The target is the ribonuclease P protein component from Pseudomonadota.

Target sequence: MSQKFPKSARLLNAHDYSQVFNNCSIRAGSTAGTVLALPVSDDRSRLGIIVAKKNVRLATDRNRIKRLVREYFRNHPLSASMSLVFMAKRGAGTLSNADVTGDLDRLWRKLNHKHPQIRFENDQ

Starting minibinder sequence: QEFYEGYTDKEKKDLNKAIEEIYPDGDIELDEKKLKKKSKKYSPKIQKRLKKIQRDIQKYLDKLQ

Here is the predicted structure of the unmutated complex.
Amino acid sequence: MSQKFPKSARLLNAHDYSQVFNNCSIRAGSTAGTVLALPVSDDRSRLGIIVAKKNVRLATDRNRIKRLVREYFRNHPLSASMSLVFMAKRGAGTLSNADVTGDLDRLWRKLNHKHPQIRFENDQ
Amino acid sequence: QEFYEGYTDKEKKDLNKAIEEIYPDGDIELDEKKLKKKSKKYSPKIQKRLKKIQRDIQKYLDKLQ
Repeated sequence: MSQKFPKSARLLNAHDYSQVFNNCSIRAGSTAGTVLALPVSDDRSRLGIIVAKKNVRLATDRNRIKRLVREYFRNHPLSASMSLVFMAKRGAGTLSNADVTGDLDRLWRKLNHKHPQIRFENDQ
Repeated sequence: QEFYEGYTDKEKKDLNKAIEEIYPDGDIELDEKKLKKKSKKYSPKIQKRLKKIQRDIQKYLDKLQ
């Protein structure tokens, strides 16, 4: 099968990422990483993840962080549709799964607070 | 549109394929050796573009440290 995870939930290329980088209106930081968000009129949010090898040296830690972020995104819908980029910070690989998830809880709270008309219905 | 300016249909297809191979599932893992190794089978134009894309992302990431 060419695809097991729907492409509609992912940022697929550098162009998608650059749209967020150039136009994002929401920025939130944590110990595990920084998230940039661009509200969109689409019927769903999309996620891109950036992990630099110089920030997280072990491949197993990079894969773990990506999985935790994807799982969190999938299970915690935002109030409004957004294109998100999560960027892992230096040292994120040393954090436990619980620490990363706690950071994601804080990031999601900031994202939902910073978007003034946030409602889950705009995500549909 | 501007992302693909000056590219033929074949070149667009090749660039998209290379990006998907280097950054599977849309995740961006910045690793210079992996990019060089996986990009070798593509044209010099594609290789140059991939290097620029990764360099630009790395610059932005460094600014947000």

All the structures and binding outcomes here are computed predictions, and none has been measured.

The first round makes the replacement p.Leu30Arg in the binder's strand, and computed binding goes down sharply. Leu30 rests against the target's Ile50 and Ala52 while its backbone hydrogen-bonds to target Val51 and Lys53. With arginine, the binder cannot be placed reliably, so there are no new contacts to read. A long, charged side chain is probably a poor match for this small nonpolar site. The starting design remains the running best.

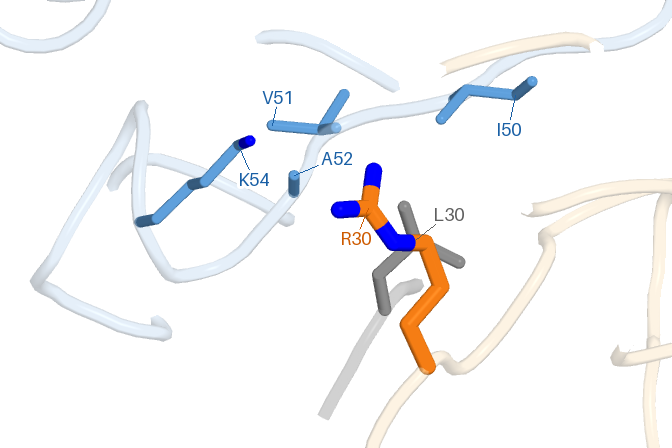
The replacement p.Leu30Arg, with the old side chain in gray, the new one in orange, and target Ile50, Val51, Ala52 and Lys54 in blue. In every panel, a dashed line is a polar contact in that particular model; the text follows the consensus of the predictions, so the two can differ.

Next comes p.Tyr60Glu, in the binder's third helix, which ranks about level with the running best. Tyrosine lies against target Phe21 and Leu36, whereas glutamate keeps only the Phe21 contact. Trading an aromatic ring for an acid is a big chemical change, so the ring seems to contribute little in this design. The replacement is not kept.

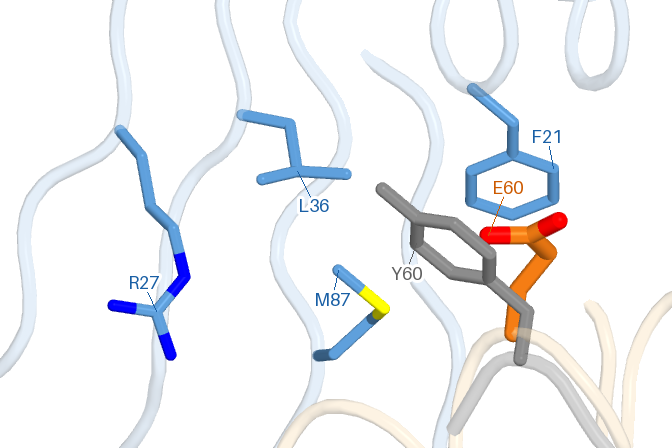
Binder p.Tyr60Glu beside target Phe21, Arg27, Leu36 and Met87.

In the same helix, p.Asp62Leu is predicted to destabilize the complex. Aspartate forms a salt bridge with target Lys54, which the uncharged leucine only grazes. The strand pairing changes too: binder Leu30 loses its backbone hydrogen bonds to target Val51 and Lys53, while binder Glu29 gains one to that lysine. Either the missing charge or the altered pairing could be responsible, and Asp62 stays.

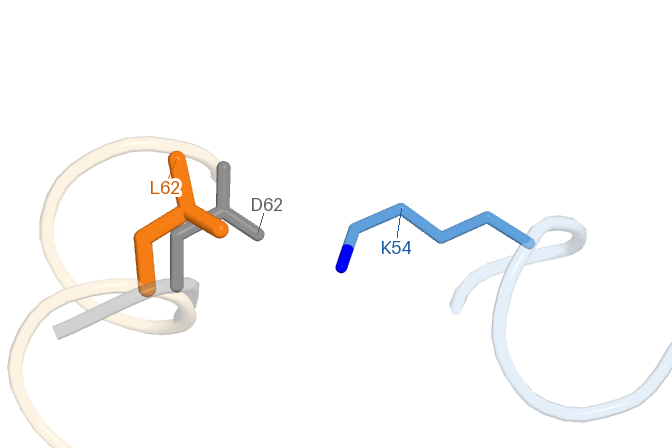
A close view of p.Asp62Leu and the target's Lys54.

Round four tries p.Tyr60Phe, and the predicted effect is neutral. Phenylalanine is tyrosine without the hydroxyl, and its ring still meets target Phe21 and Leu36 while also reaching Met87. These nonpolar neighbors suit it chemically, but the added contact brings no clear advantage, so the running best keeps its tyrosine.

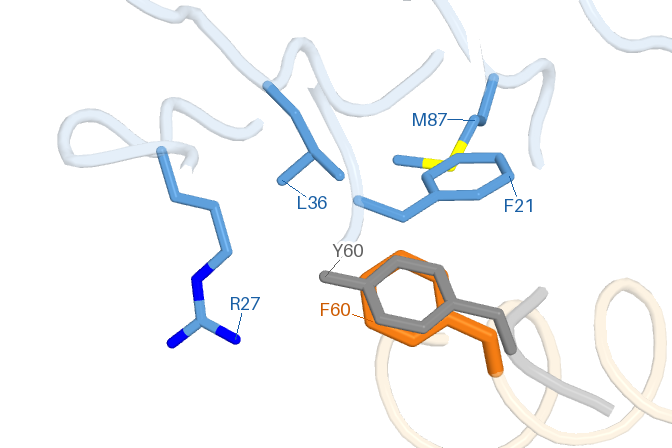
The p.Tyr60Phe replacement among target Phe21, Arg27, Leu36 and Met87.

With p.Asp31Thr, in the loop just after the binder's strand, computed binding goes down. Asp31 lies along target Lys53 and makes a salt bridge with it. Threonine has no charge to offer the lysine, which is a plausible cause, although the variant's modelled position is too uncertain to confirm it. The aspartate is retained.

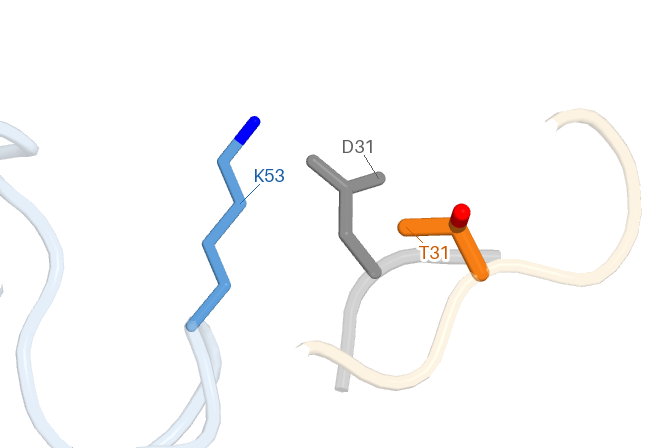
Binder p.Asp31Thr shown with target Lys53.

Back in the third helix, p.Leu61Tyr leaves computed binding about where it was. Leucine touches target Met87. The larger tyrosine keeps that contact, extends to target Ala52, Asn55 and Ala88, and hydrogen-bonds to Asn55 and the backbone of Ala88. There is evidently room for a ring, but the contacts do not explain why filling that room gains nothing. Leu61 stays.

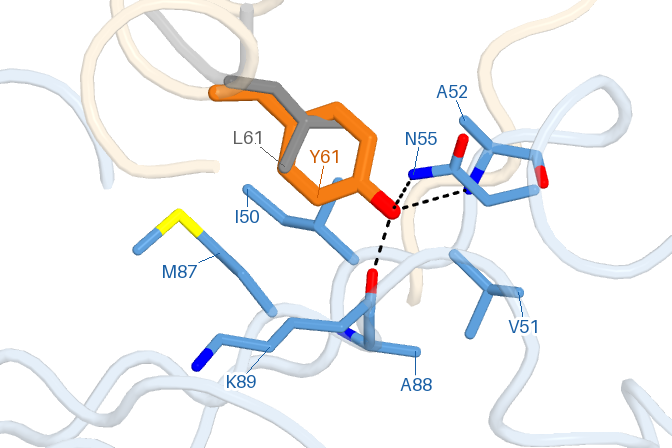
The site of p.Leu61Tyr, with target residues including Ala52, Asn55, Met87 and Ala88.

Round seven brings p.Phe3Tyr to the binder's N-terminal loop, and the variant ranks about the same as the running best. Phenylalanine sits against target Ala14, and tyrosine holds that contact while adding target His15. The shared ring probably does the useful work, with the hydroxyl merely tolerated. The replacement is set aside.

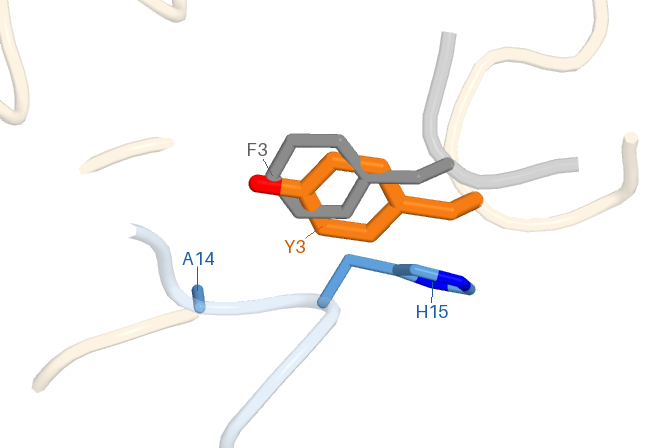
Binder p.Phe3Tyr next to target Ala14 and His15.

The strand replacement p.Ile28Tyr is predicted neither to stabilize nor to destabilize the complex appreciably. Isoleucine nestles against target Tyr17 and Ile50, and its backbone pairs with target Ile49 and Val51. Tyrosine preserves all of this, and also touches target Ala14 and hydrogen-bonds to its backbone. Farther away, binder Gln65 gains a hydrogen bond to target Asn55. The contacts common to both versions seem to be the ones that matter, and Ile28 remains.

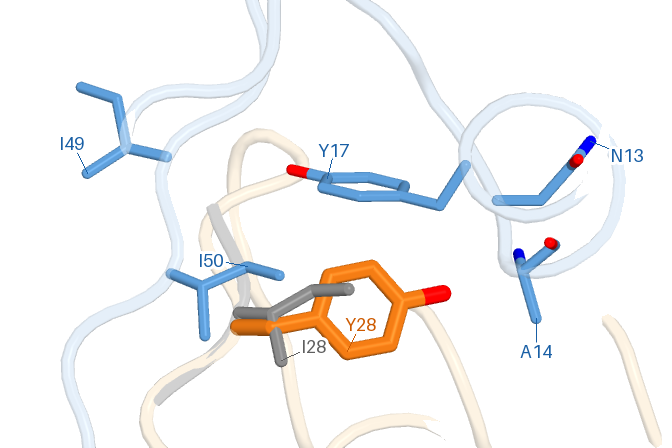
A view of p.Ile28Tyr with target Asn13, Ala14, Tyr17, Ile49 and Ile50.

Two positions along, p.Leu30Tyr has a strongly negative predicted effect. Leucine's fit against target Ile50 and Ala52 gives way to a complex with no dependable arrangement. Tyrosine is uncharged, so charge alone cannot account for both this result and the arginine one. More likely, a large side chain has no room where the binder and target backbones come together. The starting design is still the running best.

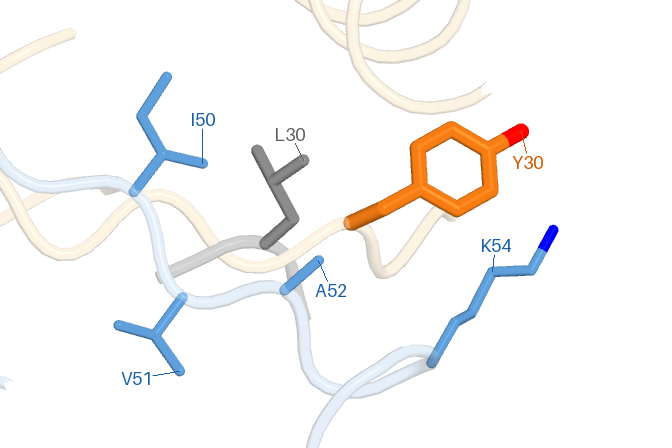
Binder p.Leu30Tyr alongside target Ile50, Val51, Ala52 and Lys54.

Round ten makes p.Tyr4Phe in the N-terminal loop, and computed binding goes up. Neither ring is in steady contact with the target, and the contact that appears is elsewhere, between binder Glu29 and target Val51. Removing the hydroxyl may change how the loop settles against the rest of the binder, but the contacts give no direct explanation. This variant becomes the running best, and Phe4 is carried forward.

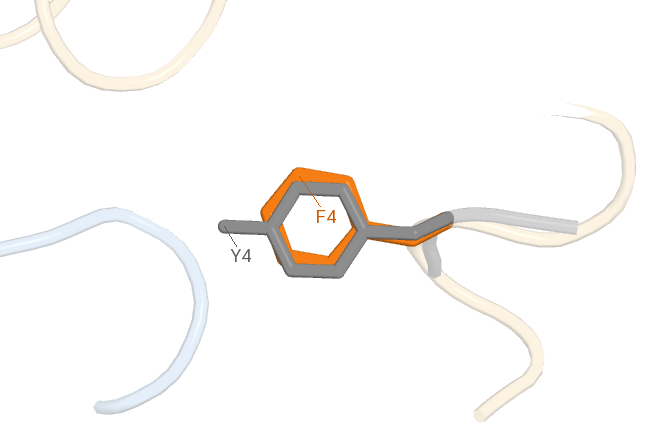
The p.Tyr4Phe replacement, with the old binder laid onto the new pose and no target residue near enough to draw.

On that background, p.Asp62Trp in the third helix ranks far lower. Here the aspartate only brushes target Arg90, and tryptophan finds no lasting partner. The binder shifts on the target, and its Glu29 loses touch with target Val51. Taken with the leucine result, this suggests that an acid suits these positively charged surroundings better than a hydrophobic group, even without a persistent salt bridge. Asp62 is kept.

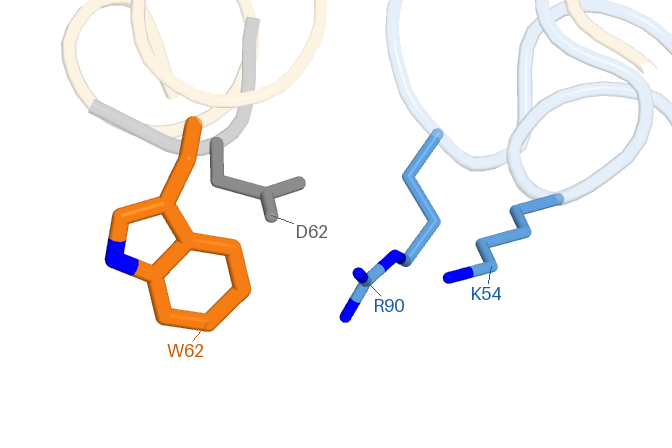
Binder p.Asp62Trp with target Lys54 and Arg90.

Next door, p.Leu61Gly is predicted to destabilize the complex severely. Glycine has no side chain, so leucine's contact with target Met87 all but disappears, and binder Leu64 loses Met87 as well. New contacts elsewhere, such as binder Ile57 with target Phe21, do not compensate. Since tyrosine is tolerated, the position probably needs some nonpolar bulk, and glycine's flexibility may also loosen the helix. The running best is unchanged.

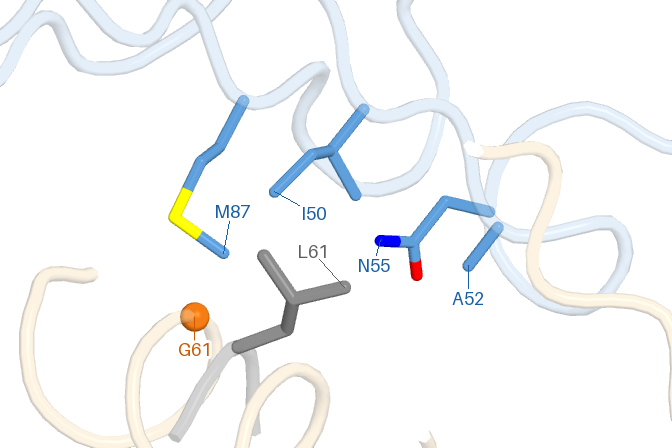
The site of p.Leu61Gly, with target Ile50, Ala52, Asn55 and Met87.

In round thirteen, p.Phe3Glu sends computed binding down a long way. The phenylalanine in this loop leans on target Ala14, but glutamate makes no sustained contact with the target, and binder Glu29 also parts from target Val51. A carboxylate prefers water to an alanine's methyl group. With tyrosine acceptable and glutamate so costly, a ring or similar nonpolar surface appears to be needed, and Phe3 stays.

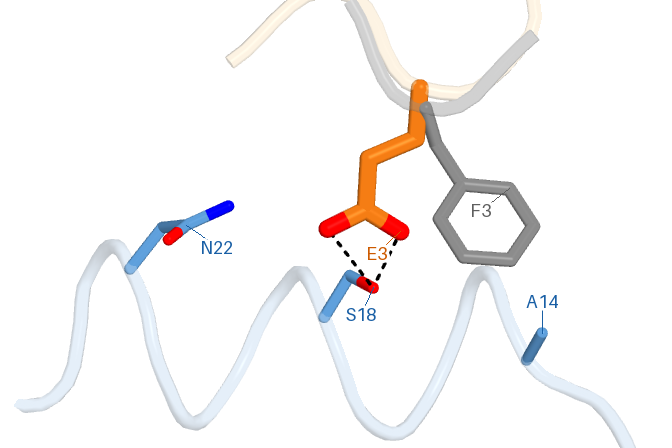
Binder p.Phe3Glu near target Ala14, Ser18 and Asn22.

The following round repeats p.Tyr60Phe, now in the design carrying Phe4, and the predicted effect is negative. Both rings contact target Phe21, Leu36 and Met87, so phenylalanine adds nothing this time, while binder Glu29 loses its contact with target Val51. The local packing does not explain the drop. A replacement that is neutral in one design can evidently be costly in a close relative, and Tyr60 is retained.

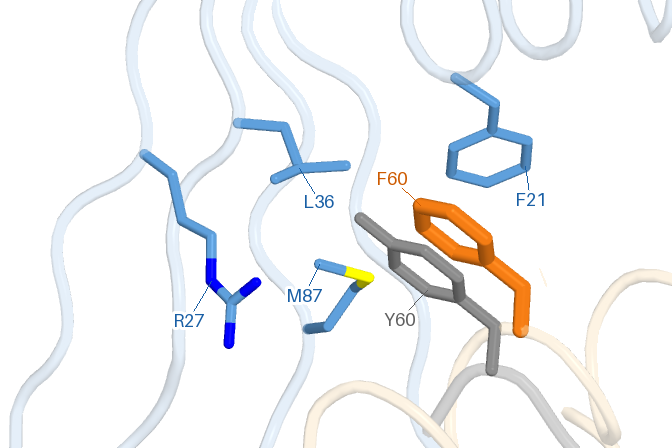
The p.Tyr60Phe replacement in round fourteen, with target Phe21, Arg27, Leu36 and Met87.

In the binder's first helix, p.Ile19His is predicted to stabilize the complex. Isoleucine hardly reaches target Ala14. Histidine settles against target Asn13, Ala14 and Tyr17 and hydrogen-bonds to the backbone of Ala14. Binder Phe3 and Phe4 now meet target His15, and binder Asn16 meets target Asn13. A flat ring with polar nitrogens can both pack and hydrogen-bond, which probably suits this partly polar patch. The contact between binder Glu29 and target Val51 is lost here too, so it is unlikely to be essential. His19 joins Phe4 in the running best.

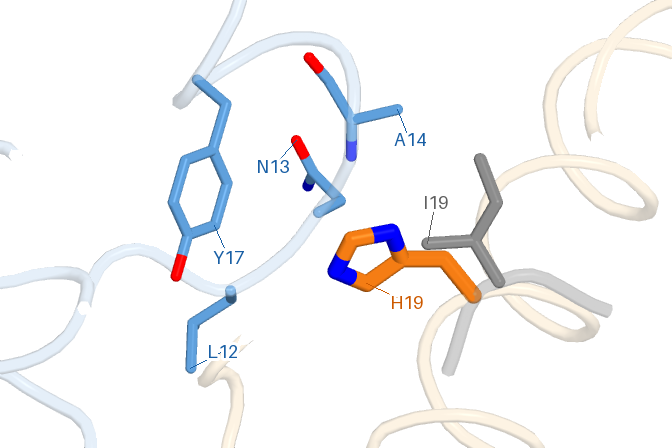
Binder p.Ile19His beside target Leu12, Asn13, Ala14 and Tyr17.

Round sixteen returns to the strand with p.Leu30Val, and computed binding holds roughly steady. The shorter valine gives up leucine's contact with target Ile50 but keeps Ala52 and the backbone hydrogen bonds to Val51 and Lys53. Elsewhere, binder Asn16 hydrogen-bonds to the backbone of target His15, and binder Glu20 to target Asn13. Unlike arginine and tyrosine, a compact aliphatic residue appears to fit without upsetting the strand pairing. With no clear gain, Leu30 remains.

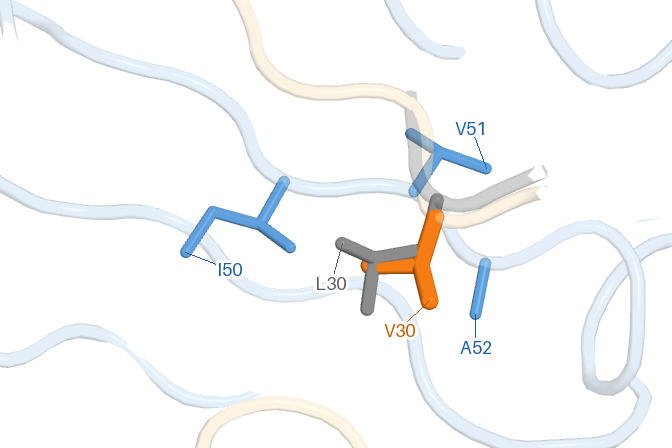
A close view of p.Leu30Val with target Ile50, Val51 and Ala52.

At the binder's N-terminus, p.Gln1Met ranks higher than the running best. Glutamine has no consistent target contact, whereas methionine lies against target Phe21 and makes a backbone hydrogen bond to target Asn22. Its neighbors adjust: binder Phe3 trades target His15 for Tyr17 and Phe21, and binder Phe4 gains target Ala14. Methionine's flexible, nonpolar side chain is a good partner for an aromatic ring and may anchor the whole loop. Met1 is carried forward with Phe4 and His19.

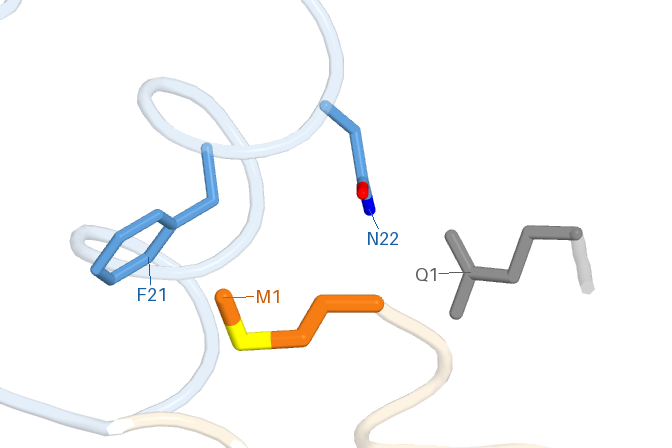
The p.Gln1Met replacement with target Phe21 and Asn22, the old binder laid onto the new pose.

For the adjacent p.Glu2Gly, the predicted effect is negligible. Neither residue engages the target in a lasting way. Elsewhere, binder Asp62 gains a salt bridge to target Lys54, while packing is lost between binder Asp31 and target Lys53 and between binder Leu64 and target Met87. The side chain at this loop position seems to matter little, and the running best keeps Glu2.

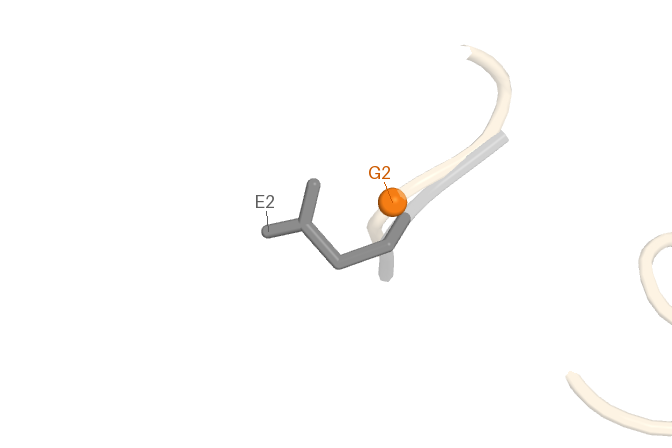
Binder p.Glu2Gly, with no target residue close enough to show.

At the C-terminus, p.Gln65Glu ranks about even with the running best. Glutamine rests against target Lys89 and Arg90 and hydrogen-bonds to the backbone of Arg90. Glutamate keeps only the hydrogen bond, and binder Asp31 stops packing against target Lys53. An acid might be expected to suit these basic neighbors, but no salt bridge appears, perhaps because a chain end is mobile and well solvated. Gln65 stays.

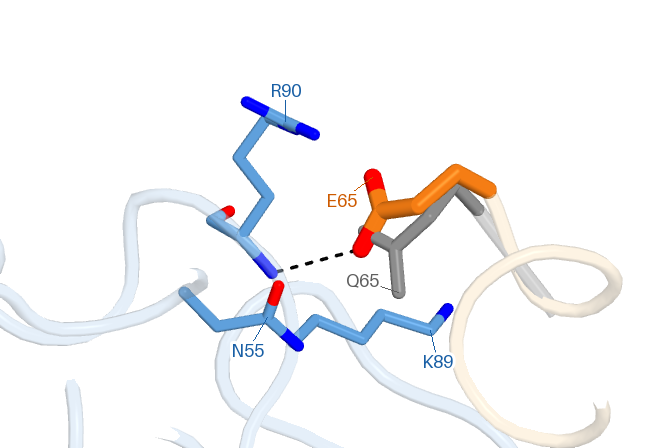
Binder p.Gln65Glu with target Asn55, Lys89 and Arg90.

The best design overall combines p.Tyr4Phe, p.Ile19His and p.Gln1Met. It ranks far higher than the start, and its interface is predicted with confidence.

Its sequence is: MEFFEGYTDKEKKDLNKAHEEIYPDGDIELDEKKLKKKSKKYSPKIQKRLKKIQRDIQKYLDKLQ

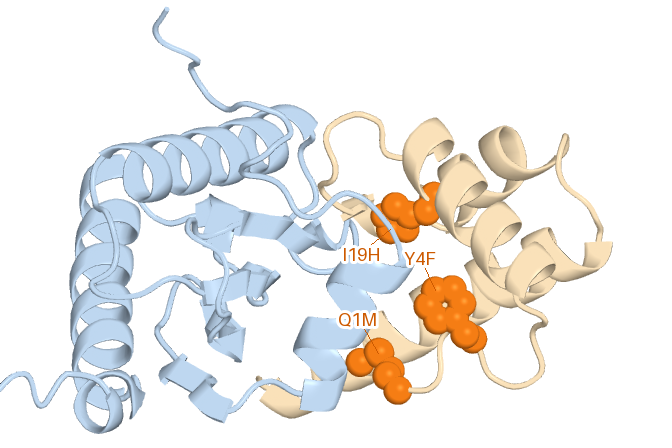
The whole final complex, with the target in pale blue, the binder in pale orange and the side chains that differ from the start as orange spheres.

The predictions favor a binder whose strand, at positions 28 to 30, pairs backbone to backbone with target Ile49, Val51 and Lys53. Binder position 30 does best with a compact aliphatic residue, leucine or valine, while position 28 accepts isoleucine or tyrosine. In and around the strand, binder Asp25, Asp27, Glu29 and Asp31 form salt bridges with the target's Arg70, Arg62 and Lys53, although only Asp31 is tested by replacement. Aspartate is also preferred at binder position 62.

In the binder's third helix, position 61 needs enough bulk to reach target Met87, and tyrosine is the safest choice at position 60. The predicted gains come from the binder's N-terminal loop and first helix, which face the target between Asn13 and Asn22. There the favored residues are methionine at position 1, an aromatic ring at 3, phenylalanine at 4 and a hydrogen-bonding histidine at 19.

The predictions argue against long or bulky side chains at binder position 30, losing the acid at 31, hydrophobic residues at 62, glycine at 61 and an acid in place of the ring at 3.